Student: The target is an HTH luxR-type domain-containing protein from Streptosporangiales, or possibly one domain of it: MRVDDPTRMGLSKREAEVMELIATGHSNGEIAQRLFLSEKTVKNHVNRIYAKLGVESRDTAIGRWLGTTRSDDA

The starting design is an 82-residue minibinder: SENLTEAEKEKVRKEIQKDAAAFLKAAKKAKTPKEVINLFKKFMDDAVDKYKGSPVKLSILDSFEDEFMDKMLEIVKELEAQ

In silico complex, binder last:
């Protein structure tokens, strides 16, 4: 069953879609190609995602999104 | 601080919809899927540039993106079926 809650961690539906692609290992260029956007537009989405998650790096963003970073499960 | 009234937000929505209408009009004249996709990319880049520095306006733009992408893809599908 897929999680499709667009309010997850305060992300819009579009931002959640972009975050899922980040979490499954896609680069900004690959995301742009899949969504028919420029890398510039994708970077804008990514920057807004990081701000909403309160993170500064891709790895931290992925961990928080998937719940794999520490105290998320404890 | 960026505190937009509901009237100001509505003005932004109408502006985005007007820009999208111009994009769709140009896209319907395009002859190839690649032309349609490039027009969509430029429309989105221009919109991001226009609202750069305004998280509220960019959030409003984001709320329309799926609708505009779906309309763009419909035109692409029609061209691919020809």
């Amino acid at each position: 069953m897929r999680v499709d809650d667009p309010t997850r961690m305060g992300l819009s539906k579009r931002e959640a879609e972009v975050m899922e692609l980040i979490a499954t290992g896609h680069s900004n260029g690959e995301i742009a190609q899949r969504l028919f956007l420029s890398e510039k537009t994708v970077k804008n989405h990514v920057n807004r995602i990081y701000a909403k998650l309160g993170v500064e790096s891709r790895d931290t963003a992925i961990g928080r999104w998937l719940g794999t970073t520490r105290s998320d499960d404890a | 601080s960026e505190n937009l009234t509901e009237a100001e937000k509505e003005k932004v929505r109408k502006e985005i919809q007007k820009d999208a209408a111009a994009f769709l009009k140009a896209a319907k004249k395009a002859k190839t899927p690649k032309e349609v996709i490039n027009l969509f990319k430029k429309f989105m880049d221009d919109a991001v540039d226009k609202y750069k520095g305004s998280p509220v306006k960019l959030s409003i733009l984001d709320s329309f993106e799926d609708e505009f992408m779906d309309k763009m893809l419909e035109i692409v599908k029609e061209l691919e079926a020809q």

How does it sit on the target?

Tutor: Every structure and binding outcome here comes from computation, not experiment. The binder uses its second and third helices. Its Ile37, Phe40, Lys41, Met44, Met72 and Leu73 gather around a hydrophobic pair in a target loop, Phe36 and Leu37. On binder helix 2, Asp45 hydrogen-bonds to target Ser38 and Thr41, Val48 rests against target Asn44, and Asp49 pairs with target Lys40. On helix 3, Asp62 forms a salt bridge with target Arg48, while Glu65 and Asp66 both pair with target Arg14.

Student: Take that as the baseline. If we make K41Y and M69R, do we lose affinity?

Tutor: Yes, predicted affinity falls. On helix 2, Tyr41 keeps lysine's contacts with target Phe36 and Leu37 and adds Ser38. On helix 3, Met69 lies against target Arg14 and Leu35, whereas Arg69 brings a like charge near Arg14. Binder Phe40, Asp45 and Glu65 also lose contacts. Repulsion may contribute, but this trial cannot separate the swaps.

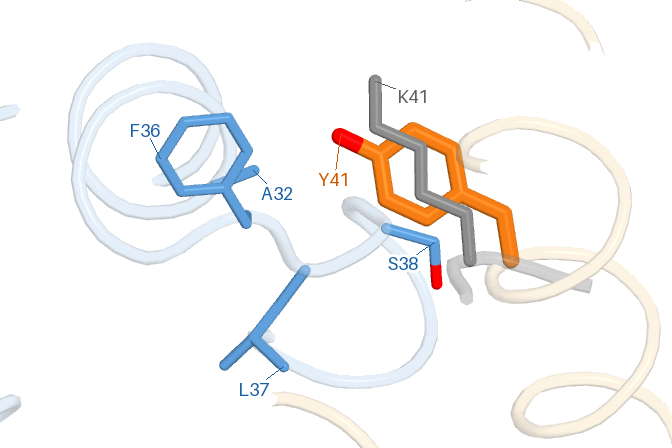
K41Y beside target Phe36, Leu37 and Ser38, with the old side chain gray, the new one orange and target residues blue. Dashes in these pictures mark polar contacts in a single prediction; the text follows the consensus of the predictions, so the two can differ.

Student: Assume D62N is introduced. Is binding predicted to drop?

Tutor: Yes, it is predicted to drop. Asn62 on helix 3 turns a like-charge encounter with target Glu15 into a hydrogen bond, but gives up the salt bridge to target Arg48. The contacts alone don't settle why that trade is unfavorable.

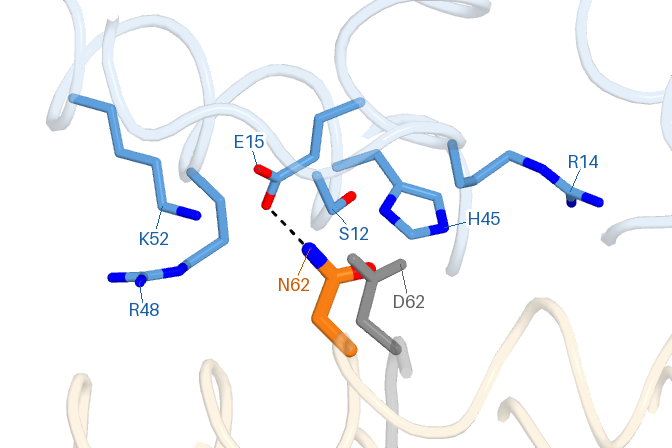
D62N among target Glu15, His45 and Arg48.

Student: How would you describe the impact of D49I with L58K?

Tutor: Strongly negative, by prediction, and no reliable bound arrangement emerges. Ile49 on helix 2 cannot keep aspartate's salt bridge to target Lys40. On helix 3, Leu58 only grazes target Asn44 and Arg48, and a lysine there might repel that arginine. Either swap could be responsible.

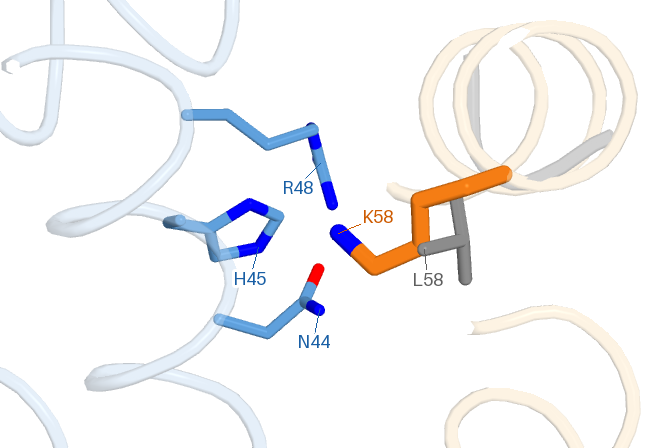
L58K overlaid on the baseline's pose, near target Asn44, His45 and Arg48.

Student: If we make K41Y alone, do we lose affinity?

Tutor: Yes, predicted affinity falls sharply, and the binder has no dependable placement. Lysine's slender, flexible chain may fit against target Phe36 and Leu37 in a way a ring cannot. The contacts don't explain why this swap does less harm alongside M69R.

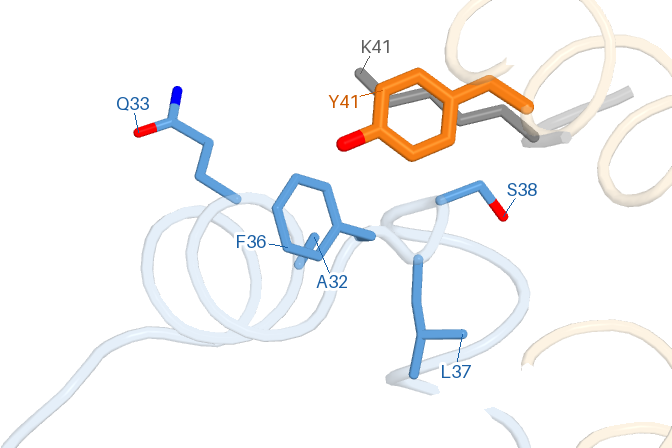
K41Y near target Gln33, Phe36, Leu37 and Ser38.

Student: Suppose M69Q is introduced. Is binding predicted to drop?

Tutor: No, it's predicted to rise. Where methionine leans on target Arg14 and Leu35, Gln69 hydrogen-bonds to the Leu35 backbone and touches target Phe36. Glutamine has a similar reach but ends in an amide, which plausibly suits an exposed piece of backbone. M69Q joins the baseline.

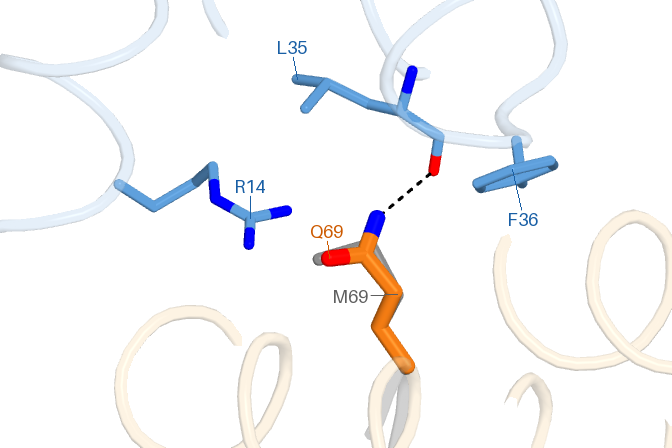
M69Q with target Arg14, Leu35 and Phe36.

Student: What is the impact of K41E with D45S?

Tutor: Very negative, the predictions suggest, with no trustworthy pose. Both sit on helix 2. Glu41 reverses the charge beside target Phe36 and Leu37, while Ser45 may be too short to replace aspartate's hydrogen bonds to target Ser38 and Thr41. Their effects can't be told apart here.

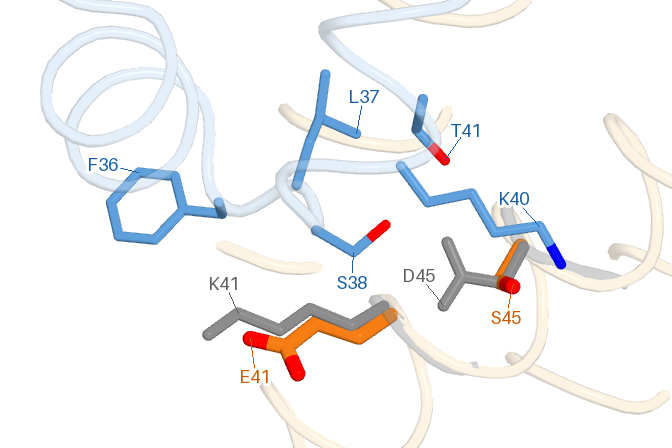
K41E and D45S overlaid on the baseline's pose, by target Phe36, Leu37, Ser38 and Thr41.

Student: If we make K41L, do we lose affinity?

Tutor: Yes, computed affinity falls steeply, and the complex becomes uncertain. Leucine might seem a natural partner for target Phe36 and Leu37, but hydrophobicity alone apparently cannot replace binder Lys41. Its length, flexibility or charge may matter.

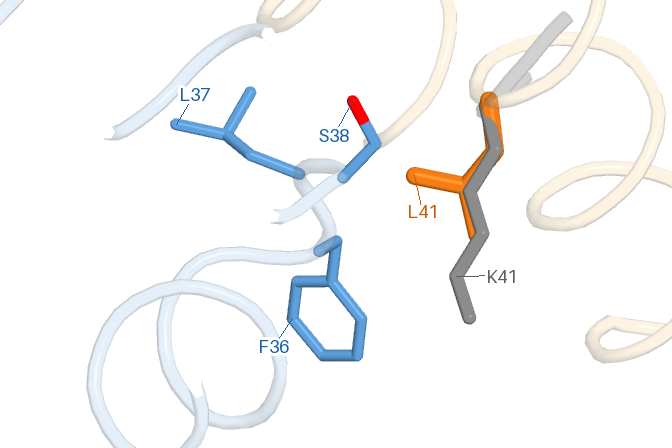
K41L beside target Phe36, Leu37 and Ser38.

Student: Assume we introduce L73M. Is binding expected to drop?

Tutor: Yes, it is expected to drop. Both side chains meet target Phe36 from helix 3, so the contacts offer no explanation. Leucine's branched shape may simply fit the ring better.

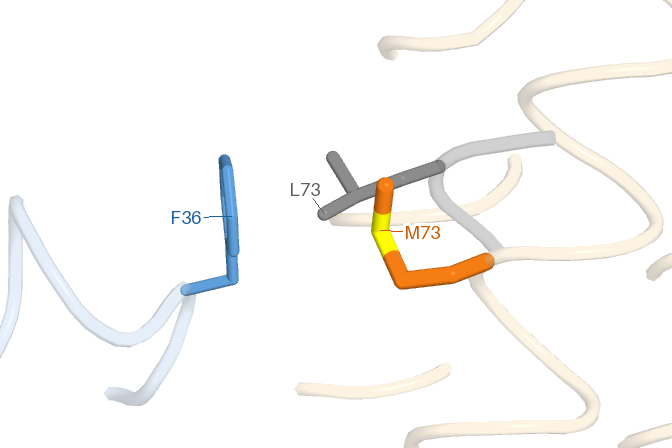
L73M next to target Phe36.

Student: How would D45Q with V48R affect binding?

Tutor: The predicted effect is strongly negative, with no convincing docked structure. On helix 2, Asp45 bonds to target Ser38 and Thr41, and Val48 sits against target Asn44. Both replacements are longer and could crowd this patch, and the new arginine might repel the target's Arg48. Neither can be singled out.

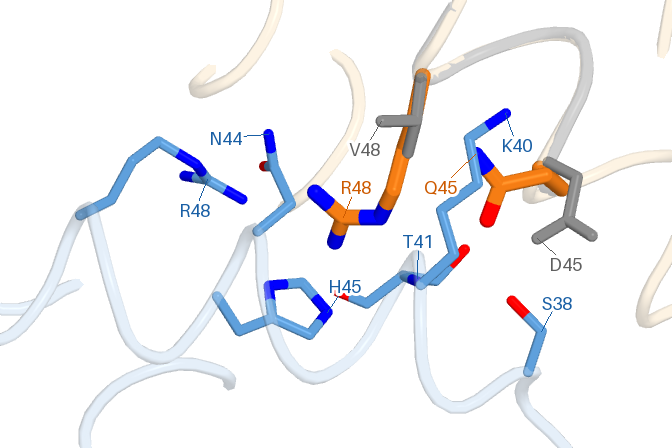
V48R and D45Q overlaid on the baseline's pose, near target Ser38, Thr41, Asn44 and Arg48.

Student: If we make V48T and D62E, do we lose affinity?

Tutor: Yes, modelled affinity falls. Thr48 still touches target Asn44. Glu62 keeps the salt bridge to target Arg48 and adds hydrogen bonds to target Ser12 and His45, while binder Asp66 gains a bridge to target Lys13. But Glu62 also presses against the like-charged target Glu15. That, or threonine's polarity, may outweigh the extra contacts.

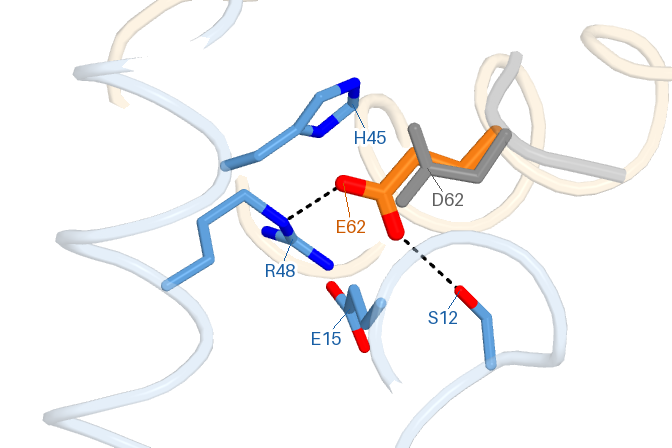
D62E among target Ser12, Glu15, His45 and Arg48.

Student: Suppose we introduce L73E. Is binding predicted to drop?

Tutor: Yes, a large drop is predicted. Glu73 hardly reaches target Phe36, and other packing disappears too: binder Phe40 against that ring, Met44 against target Leu37, and Leu58 against target Arg48. A charged carboxylate probably makes a poor cover for the ring and unsettles the wider fit.

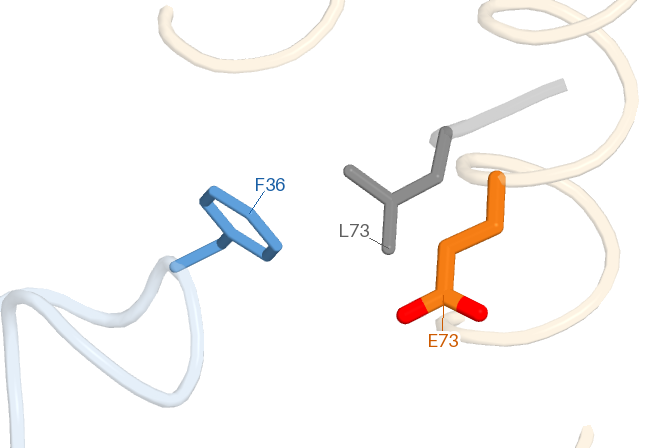
L73E next to target Phe36.

Student: How would you describe the impact of K41D?

Tutor: Strongly negative in the prediction, which leaves the binder's position unresolved. Aspartate is short and negative, so it probably cannot lie along target Phe36 and Leu37 as Lys41 does. Aromatic, aliphatic and acidic replacements all point toward keeping lysine.

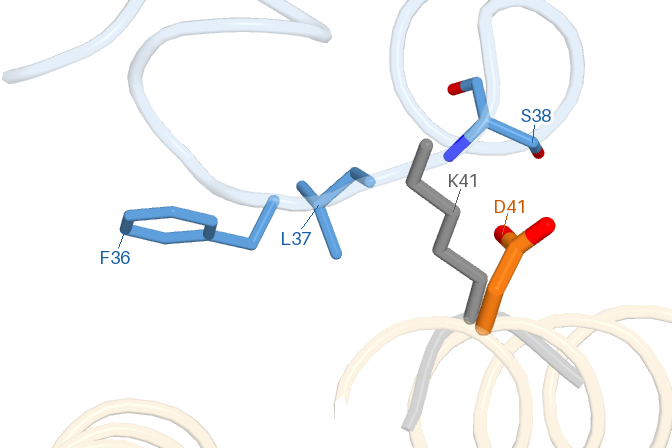
K41D overlaid on the baseline's pose, beside target Phe36, Leu37 and Ser38.

Student: If we make D62S and D66N, do we lose affinity?

Tutor: No, we are predicted to gain it. These helix 3 aspartates pair with target Arg48 and Arg14, but also sit near target Glu15 and Glu17. Ser62 instead hydrogen-bonds to target Ser12. Asn66 nestles against target Lys13 and Arg14, bonding to the Arg14 backbone and to Glu17. Neutral polar groups may suit this patch of mixed charges, though the gain belongs to the pair. Both join M69Q in the baseline.

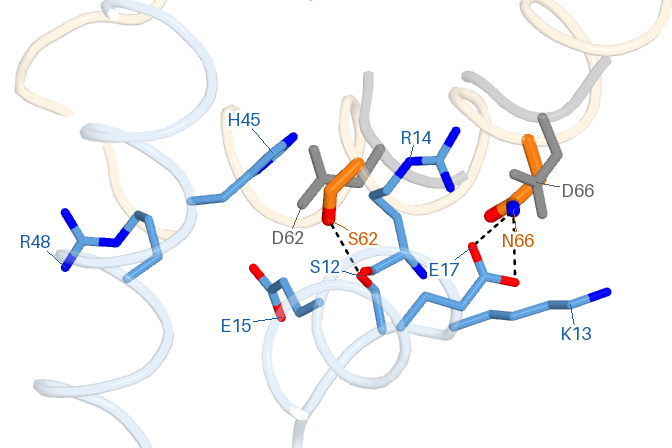
D62S and D66N with target Ser12, Lys13, Arg14, Glu15, Glu17 and Arg48.

Student: Assume I37F and M44Y are introduced. Is binding predicted to drop?

Tutor: Yes, it's predicted to drop a long way, and no binding mode is credible. On helix 2, Ile37 contacts target Phe36, and Met44 now contacts target Leu37 and Thr41. Rigid aromatic rings may be too bulky at either position or both.

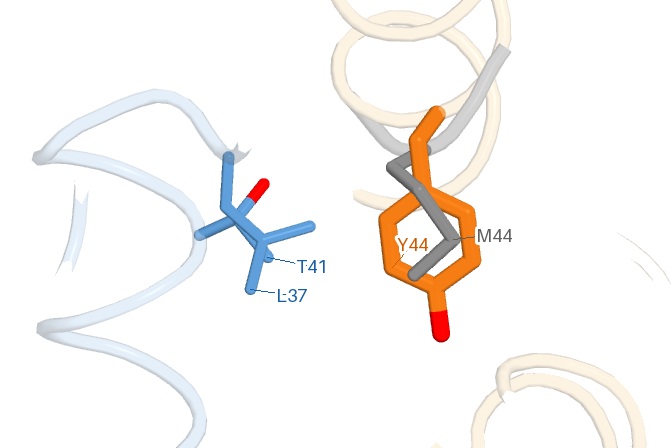
M44Y beside target Leu37 and Thr41.

Student: What impact does V48A have?

Tutor: A large negative one, as computed. Val48 fits against target Asn44, whereas alanine scarcely brushes it. Valine's two extra methyl groups seem to fill an important space, even opposite a polar residue.

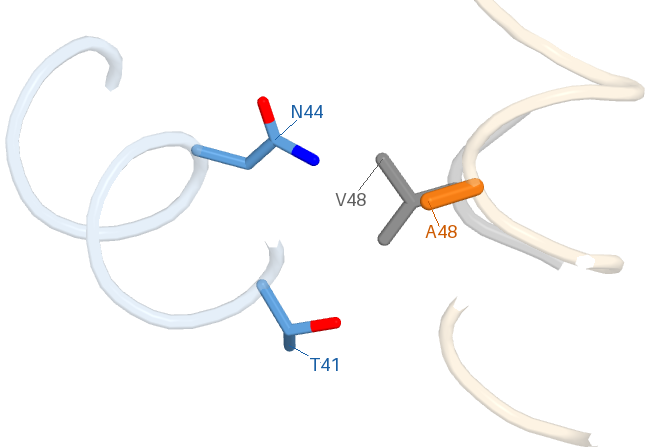
V48A near target Thr41 and Asn44.

Student: If we make M44L, do we lose affinity?

Tutor: Yes, predicted affinity falls. Leu44 only skims target Leu37 and Thr41, which methionine reaches well, and binder Phe40 and Glu65 lose their packing against that leucine too. This spot appears to favor a long, unbranched side chain.

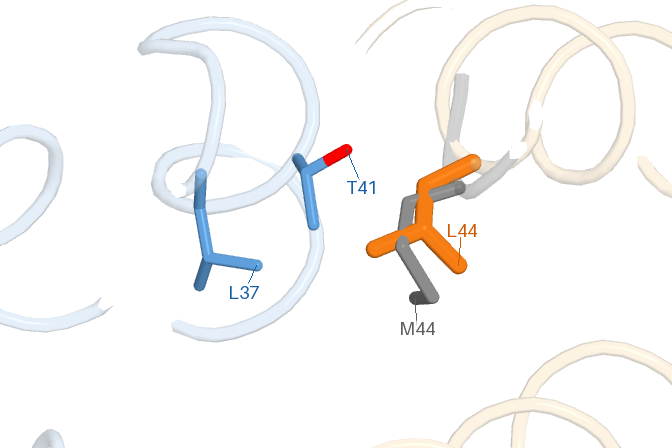
M44L beside target Leu37 and Thr41.

Student: Suppose S59D is introduced. Is binding predicted to drop?

Tutor: No, it's predicted to rise. On helix 3, Ser59 hydrogen-bonds to target Lys52, while Asp59 forms salt bridges with both that lysine and target Arg48. Target Glu15 is close, but the attraction presumably outweighs the repulsion. S59D is carried into the baseline.

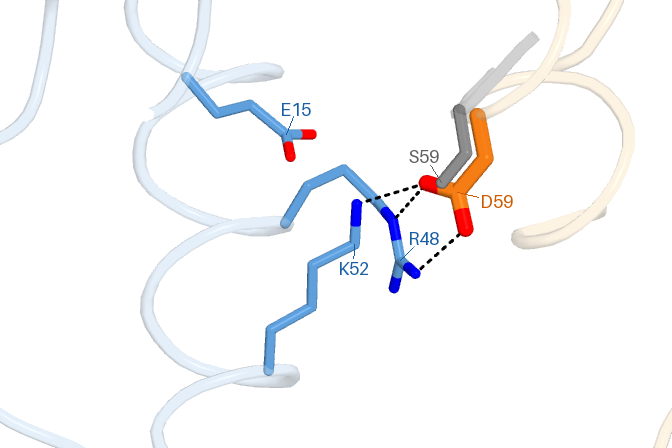
S59D with target Glu15, Arg48 and Lys52.

Student: How would you describe the impact of N66D?

Tutor: Negative, according to the prediction. Restoring Asp66 recovers the salt bridge to target Arg14, but sacrifices packing against target Lys13 and Arg14 and turns the hydrogen bond with target Glu17 into a meeting of like charges. This isolates position 66 and supports asparagine there, without showing what Ser62 contributes.

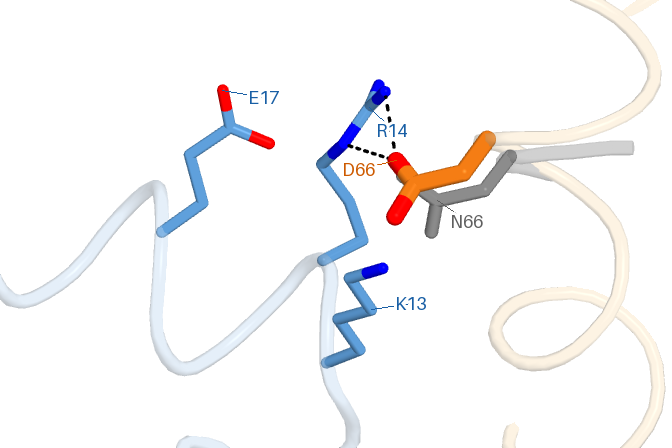
N66D with target Lys13, Arg14 and Glu17.

Student: If we make P55Y and E65Q, do we lose affinity?

Tutor: Yes, predicted affinity falls greatly. On helix 3, Tyr55 lies against target Arg48, which proline hardly reaches. Gln65 still touches target Arg14 and bonds to target His45, but loses the Arg14 salt bridge and the contact with target Leu37. Binder Met44 parts from target Thr41, and binder Gln69 exchanges its backbone bond to target Leu35 for contact with Phe36. The missing charge is a plausible cause, but neither swap is tested alone.

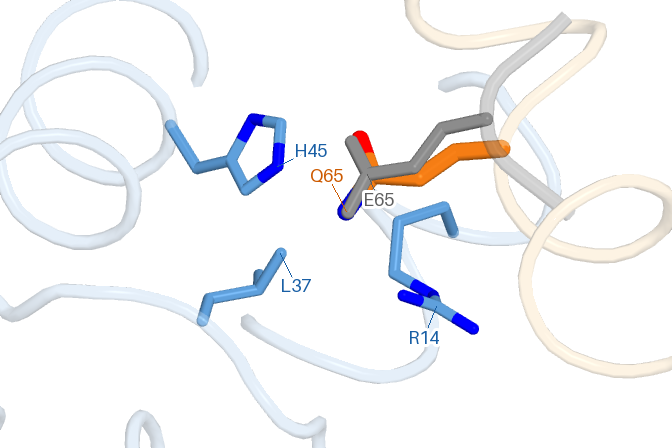
E65Q among target Arg14, Leu37 and His45.

Student: Which design comes out best overall?

Tutor: The one carrying S59D, D62S, D66N and M69Q, all on helix 3. It is predicted to bind far better than the start, with a confidently modelled interface. Its sequence is: SENLTEAEKEKVRKEIQKDAAAFLKAAKKAKTPKEVINLFKKFMDDAVDKYKGSPVKLDILSSFENEFQDKMLEIVKELEAQ

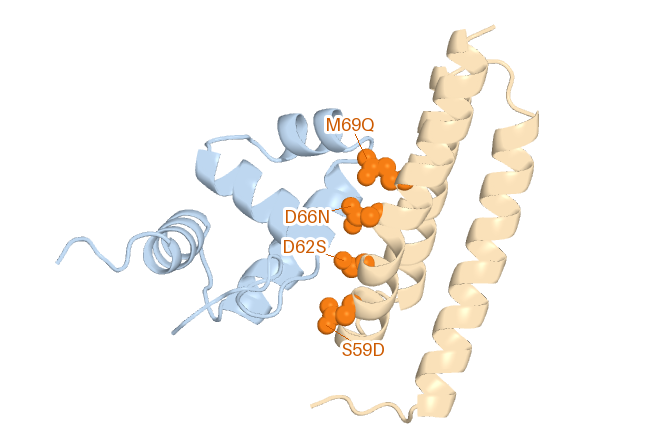
The whole final complex, with the target pale blue, the binder pale orange and the side chains that differ from the start as orange spheres.

Student: So what does this target want from a binder?

Tutor: The predictions favor a closely fitted cover over target Phe36 and Leu37, made by binder Ile37, Phe40, Lys41, Met44, Met72 and Leu73. Shape seems to matter as much as hydrophobicity, with lysine preferred at 41, methionine at 44 and leucine at 73. Nearby, they favor valine's bulk at 48 against target Asn44. Binder Asp45 and Asp49 look worth keeping for target Ser38, Thr41 and Lys40, as does Glu65 for target Arg14 and His45, although those three are only changed in pairs with other swaps.

Along helix 3, the predictions favor matching each residue's whole neighborhood. That means an acid at 59, where it reaches both target Arg48 and Lys52, a neutral amide at 66, where target Arg14 and Glu17 lie together, and glutamine at 69 for the target's Leu35 backbone. A small serine at 62 is favored in company with Asn66. They argue against replacing binder Lys41, shrinking Val48 or putting an acid at 73, and, less certainly, against adding bulk along helix 2 or a positive charge beside target Arg14.